Biochemist: A phenylalanine on a strand beside a helix catches my eye in our target, ribosome-binding factor A from Candidatus Falkowbacteria.

The target sequence is: MSLRTEQFSKLLKRELGEYFLKEIEFPNGCFATITRINVAPDLKYGEVWLSILPEKFVPVALKTISKRIHGFEKKFFKKSSSKFIPKLIFKLDTGESEAEEVERLIAQIQDESNSIK

The starting nanobody is: QVQLVESGGGLVQAGGSLRLSCAASGRTFSDDNMAWFRQAPGKEREFVAAVYWSGSTEYADSVKGRFTISRDNAKNTVFLQMNSLKPEDTAVYYCAAGGRFDLVYYEEVYDYWGQGTQVTVSS

Folding the sequences together gives this model.
Amino acid sequence: MSLRTEQFSKLLKRELGEYFLKEIEFPNGCFATITRINVAPDLKYGEVWLSILPEKFVPVALKTISKRIHGFEKKFFKKSSSKFIPKLIFKLDTGESEAEEVERLIAQIQDESNSIK
Amino acid sequence: QVQLVESGGGLVQAGGSLRLSCAASGRTFSDDNMAWFRQAPGKEREFVAAVYWSGSTEYADSVKGRFTISRDNAKNTVFLQMNSLKPEDTAVYYCAAGGRFDLVYYEEVYDYWGQGTQVTVSS
Repeated sequence: MSLRTEQFSKLLKRELGEYFLKEIEFPNGCFATITRINVAPDLKYGEVWLSILPEKFVPVALKTISKRIHGFEKKFFKKSSSKFIPKLIFKLDTGESEAEEVERLIAQIQDESNSIK
Repeated sequence: QVQLVESGGGLVQAGGSLRLSCAASGRTFSDDNMAWFRQAPGKEREFVAAVYWSGSTEYADSVKGRFTISRDNAKNTVFLQMNSLKPEDTAVYYCAAGGRFDLVYYEEVYDYWGQGTQVTVSS
């Protein structure tokens, strides 16, 4: 793993994290964070791993990010000294045992939501 | 002015085959994921199959081994070959394209959608 890809991943994680906080309005109770970024050695692609909790918010959070990601890419890559702009590919970091615990807790609350509807 | 236009739907007997096409225009999608979703009456729209920009494919469990997704980047077109069709495959089939997500099962990640084509499988 090259020093350049590590430095770029660190910068990207910081900038995208700040963008999430500053420019993206997630639903109340939705927590979306970047858990890690893996940039390919040739810098053509970057994998952005997301944690979105509780899991019920995943569809709406992905939609919200999808609407805003072009704005981020524009701002971030103007700052970059690289001739190369990696294509960002977003993935879910489920942390499967944690996601399963959250889902069980949400299922226990589920009957109140259904009765409201 | 991006458009996705599905074709190839129709009525077919159970056990039969159909091939759906989705022609895209207004931009090139060779660098994007493309997918098929379907919606049966009274049900939520569900994932059927996707082909990644890399050429890799994913399928819903209910269609694995029966359906094959493919793409022709030169024609800016994605296809869905549906074999061994069952009445439960009856739905409106939608083409979707775009987005920067490896999360192809989520309809929310696609930027562009077609109007759909009806597939009806009689028993």

Structural biologist: Every structure and binding outcome we discuss is computed, not measured. Numbering runs sequentially along each chain, with no antibody scheme. Mutations are in the binder, and each mutant is compared with the template, the best design so far.

Biochemist: Tell me if R100E, L103P and Y105G, together in CDR3, compromise binding.

Structural biologist: The starting nanobody has no reliable placement on the target, so its contacts are unknown. Yes, predicted binding is compromised. The mutant can't be placed either, leaving no structural explanation.

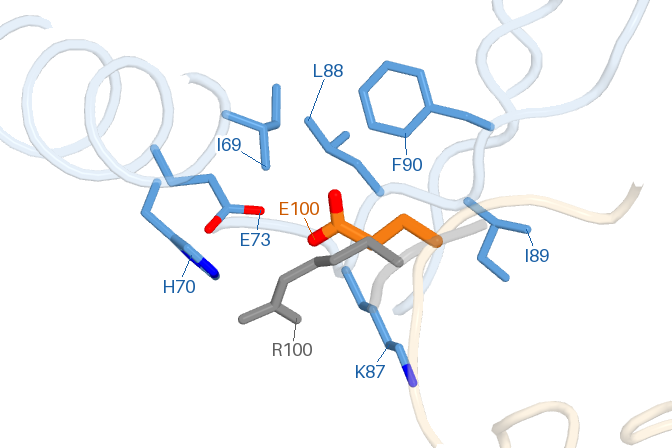
R100E near target Ile69, Glu73 and Phe90, with the old side chain gray, the new one orange and target residues blue. Each close-up shows one of several predicted models, with close polar atoms joined by dashes; some don't hold up in repeat predictions, and the text doesn't count them.

Biochemist: Is the interaction likely to be reinforced by D31G in CDR1 with F101L in CDR3?

Structural biologist: Again, the original contacts are unknown. No, it's predicted to be undermined. The pose stays uncertain, and I can't separate the mutations.

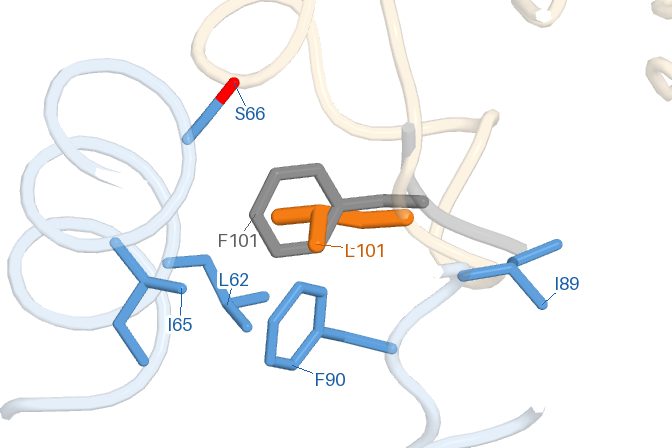
F101L near target Leu62, Ile65 and Phe90.

Biochemist: Can I order D31K, D102P and Y106L, spanning CDR1 and CDR3, without worrying about losing binding?

Structural biologist: No, expected binding drops. Neither design docks convincingly enough to say why.

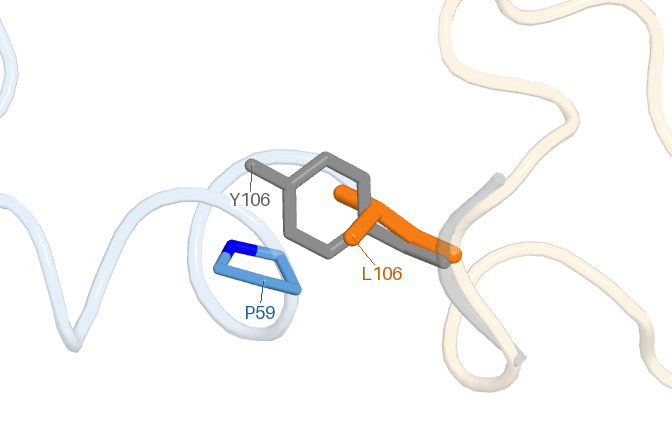
Y106L near target Pro59, with the old binder laid onto the new pose.

Biochemist: Would the nanobody bind better or worse after W53R in CDR2?

Structural biologist: Trp53 has no assignable partners. Better, by prediction, and this becomes the template. A pose emerges with binder Arg53 against target Ile89, although close to the like charge of target Lys87. Losing the bulky ring may matter more than gaining arginine.

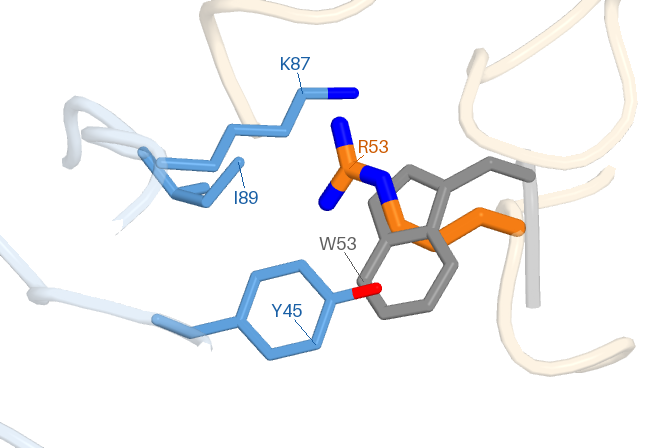
W53R near target Tyr45, Lys87 and Ile89.

Biochemist: Tell me if L103V with D111E, both in CDR3, compromises binding.

Structural biologist: Leu103 rests against target Leu62, Lys91 and Leu92, while Asp111 grazes target Ser66. The pair strengthens predicted binding, and both carry forward. Val103 keeps the same partners and Glu111 finds no lasting one, so the contacts don't explain the gain.

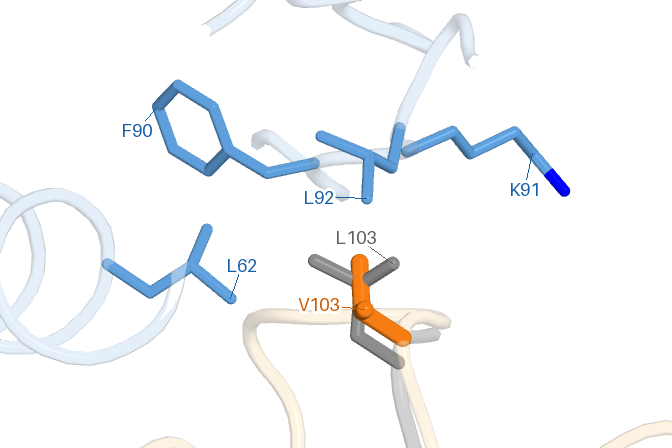
L103V near target Leu62, Lys91 and Leu92.

Biochemist: Is the interaction likely to be reinforced by V109Y?

Structural biologist: Val109, in CDR3, sits against Leu62 on the target helix. No, it's predicted to be badly undermined. The mutant has no dependable pose, perhaps because tyrosine is too large for the space valine fills.

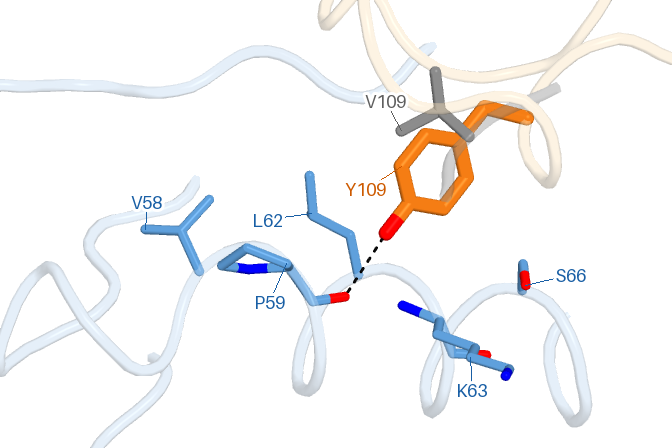
V109Y near target Leu62, Lys63 and Ser66.

Biochemist: Can I safely order D31Y with Y106L?

Structural biologist: Asp31 hydrogen-bonds to target Tyr45 and has a backbone hydrogen bond with target Lys87. Tyr106 covers target Val58, Pro59 and Leu62. No, expected binding drops. Tyr31 just leans on target Tyr45, and Leu106 reaches only target Pro59. Either the lost hydrogen bonds or the reduced coverage could be responsible.

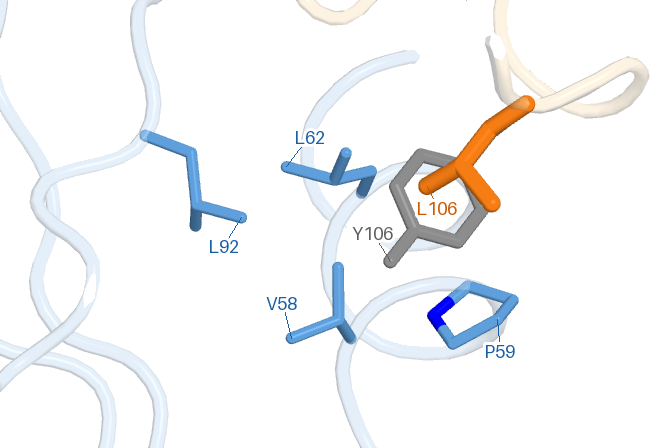
Y106L near target Val58, Pro59 and Leu62.

Biochemist: Would binding be better or worse after G99T and R100W in CDR3?

Structural biologist: Gly99 only brushes target Lys87 and Ile89. Arg100 touches target Ile69, forms a salt bridge with Glu73 and pairs its backbone with that of Phe90. Better, the predictions say, so both join the template. Thr99 hydrogen-bonds to target Lys87, including through backbone. Trp100 keeps the backbone pairing and spreads across target Ile69, His70, Glu73 and Phe90. That broad ring may repay the lost salt bridge, though either mutation could supply the gain.

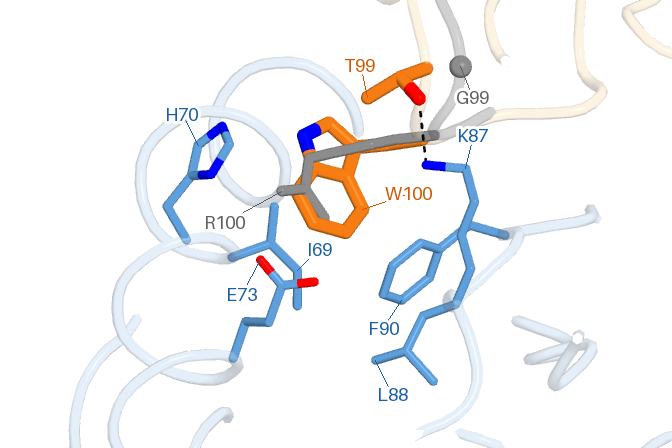
R100W and G99T near target Ile69, His70, Glu73, Lys87 and Phe90.

Biochemist: Tell me if W100V compromises binding.

Structural biologist: It replaces the ring lying across that helix and strand. Yes, predicted binding is compromised. Val100 retains the backbone bond and packing with target Phe90 but loses Ile69, His70 and Glu73. Hydrophobicity alone seems insufficient without the reach.

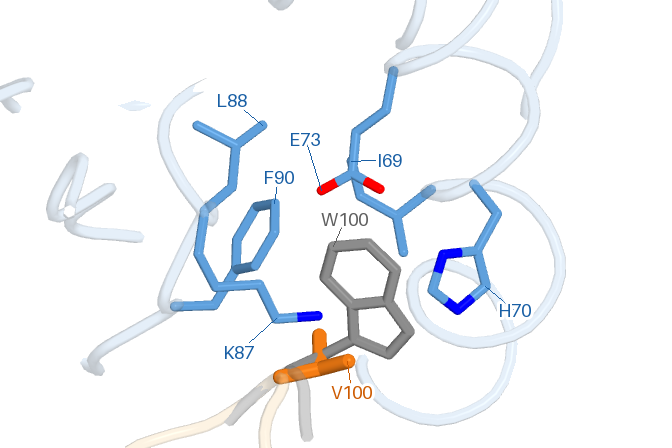
W100V near target Ile69, His70, Glu73 and Phe90.

Biochemist: Is the interaction likely to be reinforced by F101V with E108Q, also in CDR3?

Structural biologist: Phe101 nestles among target Leu62, Ile65, Ser66 and Phe90, and Glu108 lies against target Pro59 and Lys63. No, it's predicted to be severely undermined. Gln108 keeps its partners, but Val101 touches only target Phe90 and Lys91. Binder Trp100 gains target Leu50 and Leu62 while losing His70 and the backbone bond to Phe90. Target Lys87 loses a hydrogen bond with binder Thr99 and gains a backbone one with binder Asp31. I suspect the loop rearranges around the missing ring, though F101V isn't isolated here.

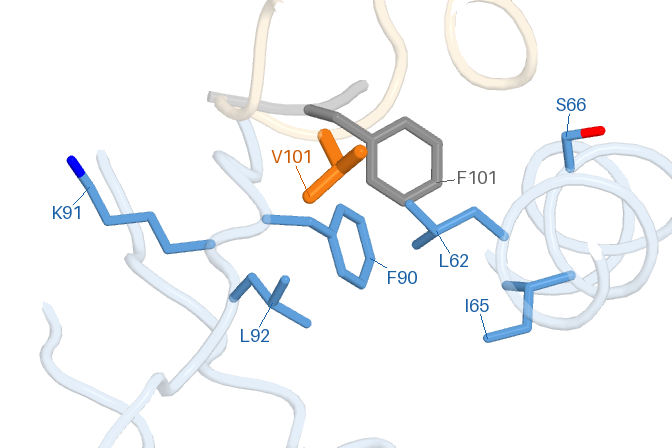
F101V near target Leu62, Ile65, Ser66 and Phe90.

Biochemist: Can I order R53Y with F101W without losing binding?

Structural biologist: Arg53 touches target Ile89 near Lys87, and Phe101 fills that same hollow. No, expected binding falls steeply. Tyr53 meets target Tyr45 and Ile89. Trp101 contacts target Leu50, Leu62, Ile65 and Phe90 and hydrogen-bonds to Ser66, while binder Val103 loses target Leu62. The new contacts look reasonable, so crowding at either position is only a guess.

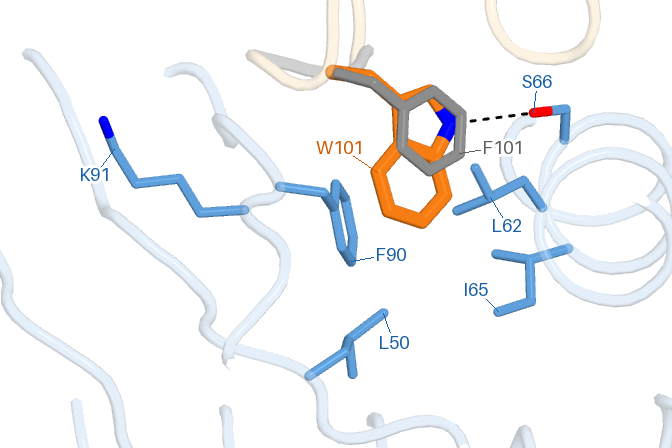
F101W near target Leu50, Leu62, Ser66 and Phe90.

Biochemist: Would binding be better or worse after D31R and R53W?

Structural biologist: Asp31 hydrogen-bonds to target Tyr45 and touches Lys87, and Arg53 still rests on target Ile89. Worse, as modelled. Trp53 contacts target Tyr45 and Ile89. Arg31 makes a backbone hydrogen bond to target Lys87 but brings positive charge beside it, and binder Thr99 loses a hydrogen bond to that lysine. Repulsion, the restored ring or both may be to blame.

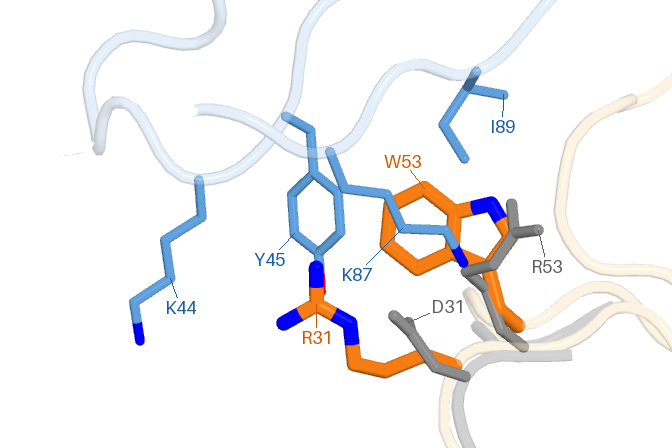
D31R and R53W near target Tyr45, Lys87 and Ile89.

Biochemist: Tell me if D102Q compromises binding.

Structural biologist: Asp102 lies along the target strand, touching Ile89, pairing backbones with Phe90 and forming a salt bridge with Lys91. Yes, computed binding is compromised. Gln102 keeps the packing and backbone bond but not the salt bridge, and binder Val103 loses target Lys91. A short acidic side chain probably suits this lysine-bearing strand better than a longer neutral one.

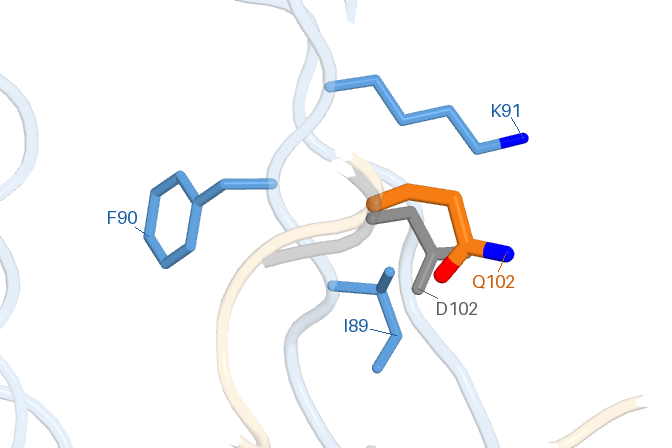
D102Q near target Ile89, Phe90 and Lys91.

Biochemist: Is the interaction likely to be reinforced by E107Q?

Structural biologist: Glu107, though in CDR3, has no consistent target partner. No, predicted binding is left about as is, and the template stays. Gln107 finds no partner either, which probably explains why the charge matters little.

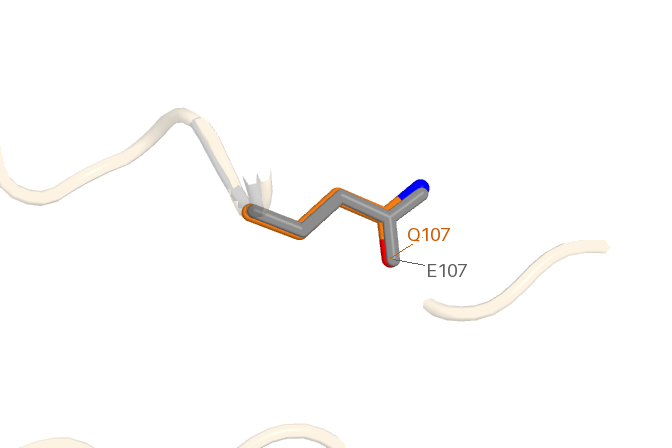
E107Q, with no target residue close enough to draw.

Biochemist: Can I order W100V with Y106K without worrying?

Structural biologist: Trp100 spans target Ile69, His70, Glu73 and Phe90, and Tyr106 covers target Val58 and Pro59. No, expected binding drops sharply. Val100 keeps only target Ile69 and Phe90, and Lys106 makes no stable contact. The pose shifts, with binder Arg53 now bonding to target Glu73 and the backbone of Leu88, while binder Thr99, Asp102 and Val103 lose some of their hold on the strand. Removing both rings plausibly loosens the grip at both ends of the helical patch.

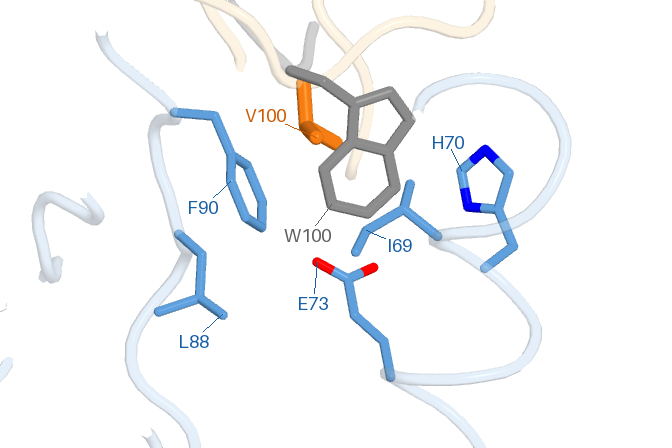
W100V near target Ile69, His70, Glu73 and Phe90.

Biochemist: Would binding be better or worse after the reversions T99G and E111D?

Structural biologist: Thr99 hydrogen-bonds to target Lys87, and in this template Glu111 hydrogen-bonds to target His70. Worse, by prediction. Gly99 merely skims target Lys87, Leu88 and Ile89, and Asp111 has no regular partner. Glycine lacks the hydroxyl and aspartate may be too short, but I can't apportion the loss.

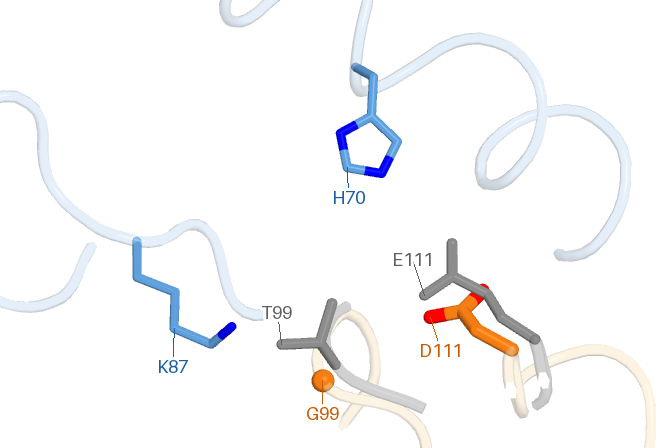
T99G and E111D near target His70 and Lys87.

Biochemist: Tell me if D32Y in CDR1, with Y52R and R53G in CDR2, compromises binding.

Structural biologist: Asp32 and Tyr52 have no persistent target contacts, while Arg53 touches target Ile89 near Lys87. The combination strengthens predicted binding, and all three are kept. None of the new residues holds on to the target. Binder Asp102 even loses target Ile89 and its salt bridge to Lys91, and binder Val103 loses target Leu62. Relieving repulsion with target Lys87 might help, but the contacts don't really explain the gain.

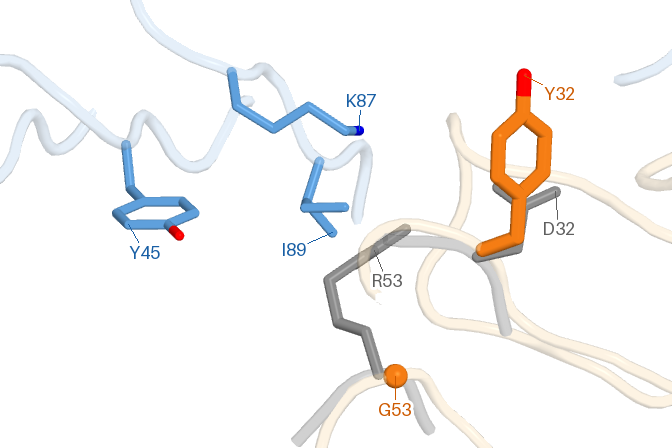
R53G and D32Y near target Tyr45, Lys87 and Ile89.

Biochemist: Which design is best overall?

Structural biologist: That one, predicted to bind far better than the start, with a confidently modelled interface. It carries D32Y, Y52R, W53G, G99T, R100W, L103V and D111E.

Its sequence is: QVQLVESGGGLVQAGGSLRLSCAASGRTFSDYNMAWFRQAPGKEREFVAAVRGSGSTEYADSVKGRFTISRDNAKNTVFLQMNSLKPEDTAVYYCAAGTWFDVVYYEEVYEYWGQGTQVTVSS

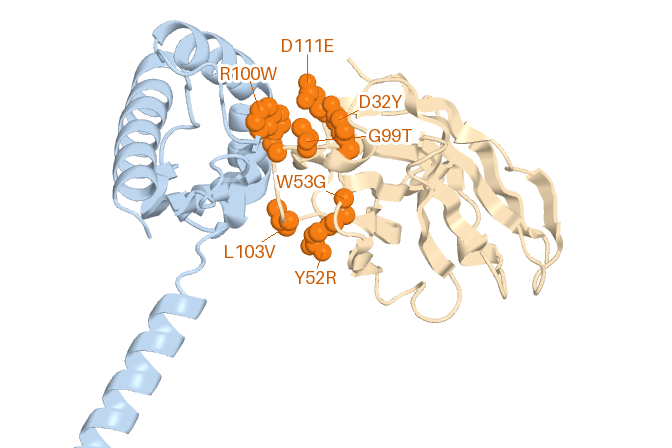
The whole final complex, with the target pale blue, the binder pale orange and side chains that differ from the start as orange spheres.

Biochemist: So what does this target want from a binder?

Structural biologist: The predictions favor a CDR3 that pairs its backbone with target Phe90, through binder positions 100 and 102, while covering the neighboring helix. They favor a broad tryptophan at 100, reaching target Ile69, His70 and Glu73, and phenylalanine at 101, among target Leu62, Ile65, Ser66 and Phe90. Aspartate beats glutamine at binder 102, although the best design lacks its salt bridge.

Around that core, the favored binder sets compact Val103 and Val109 against target Leu92 and Leu62 respectively, Tyr106 over target Val58 and Pro59, and Glu108 against target Pro59 and Lys63. Its polar Thr99 and Glu111 hydrogen-bond to target Lys87 and His70.

In the binder, the predictions argue against shrinking 100 to valine or enlarging 109 to tyrosine. Less directly, because the mutations come in combination, they also disfavor resizing Phe101, replacing Asp31 or Tyr106, and putting a bulky aromatic at 53.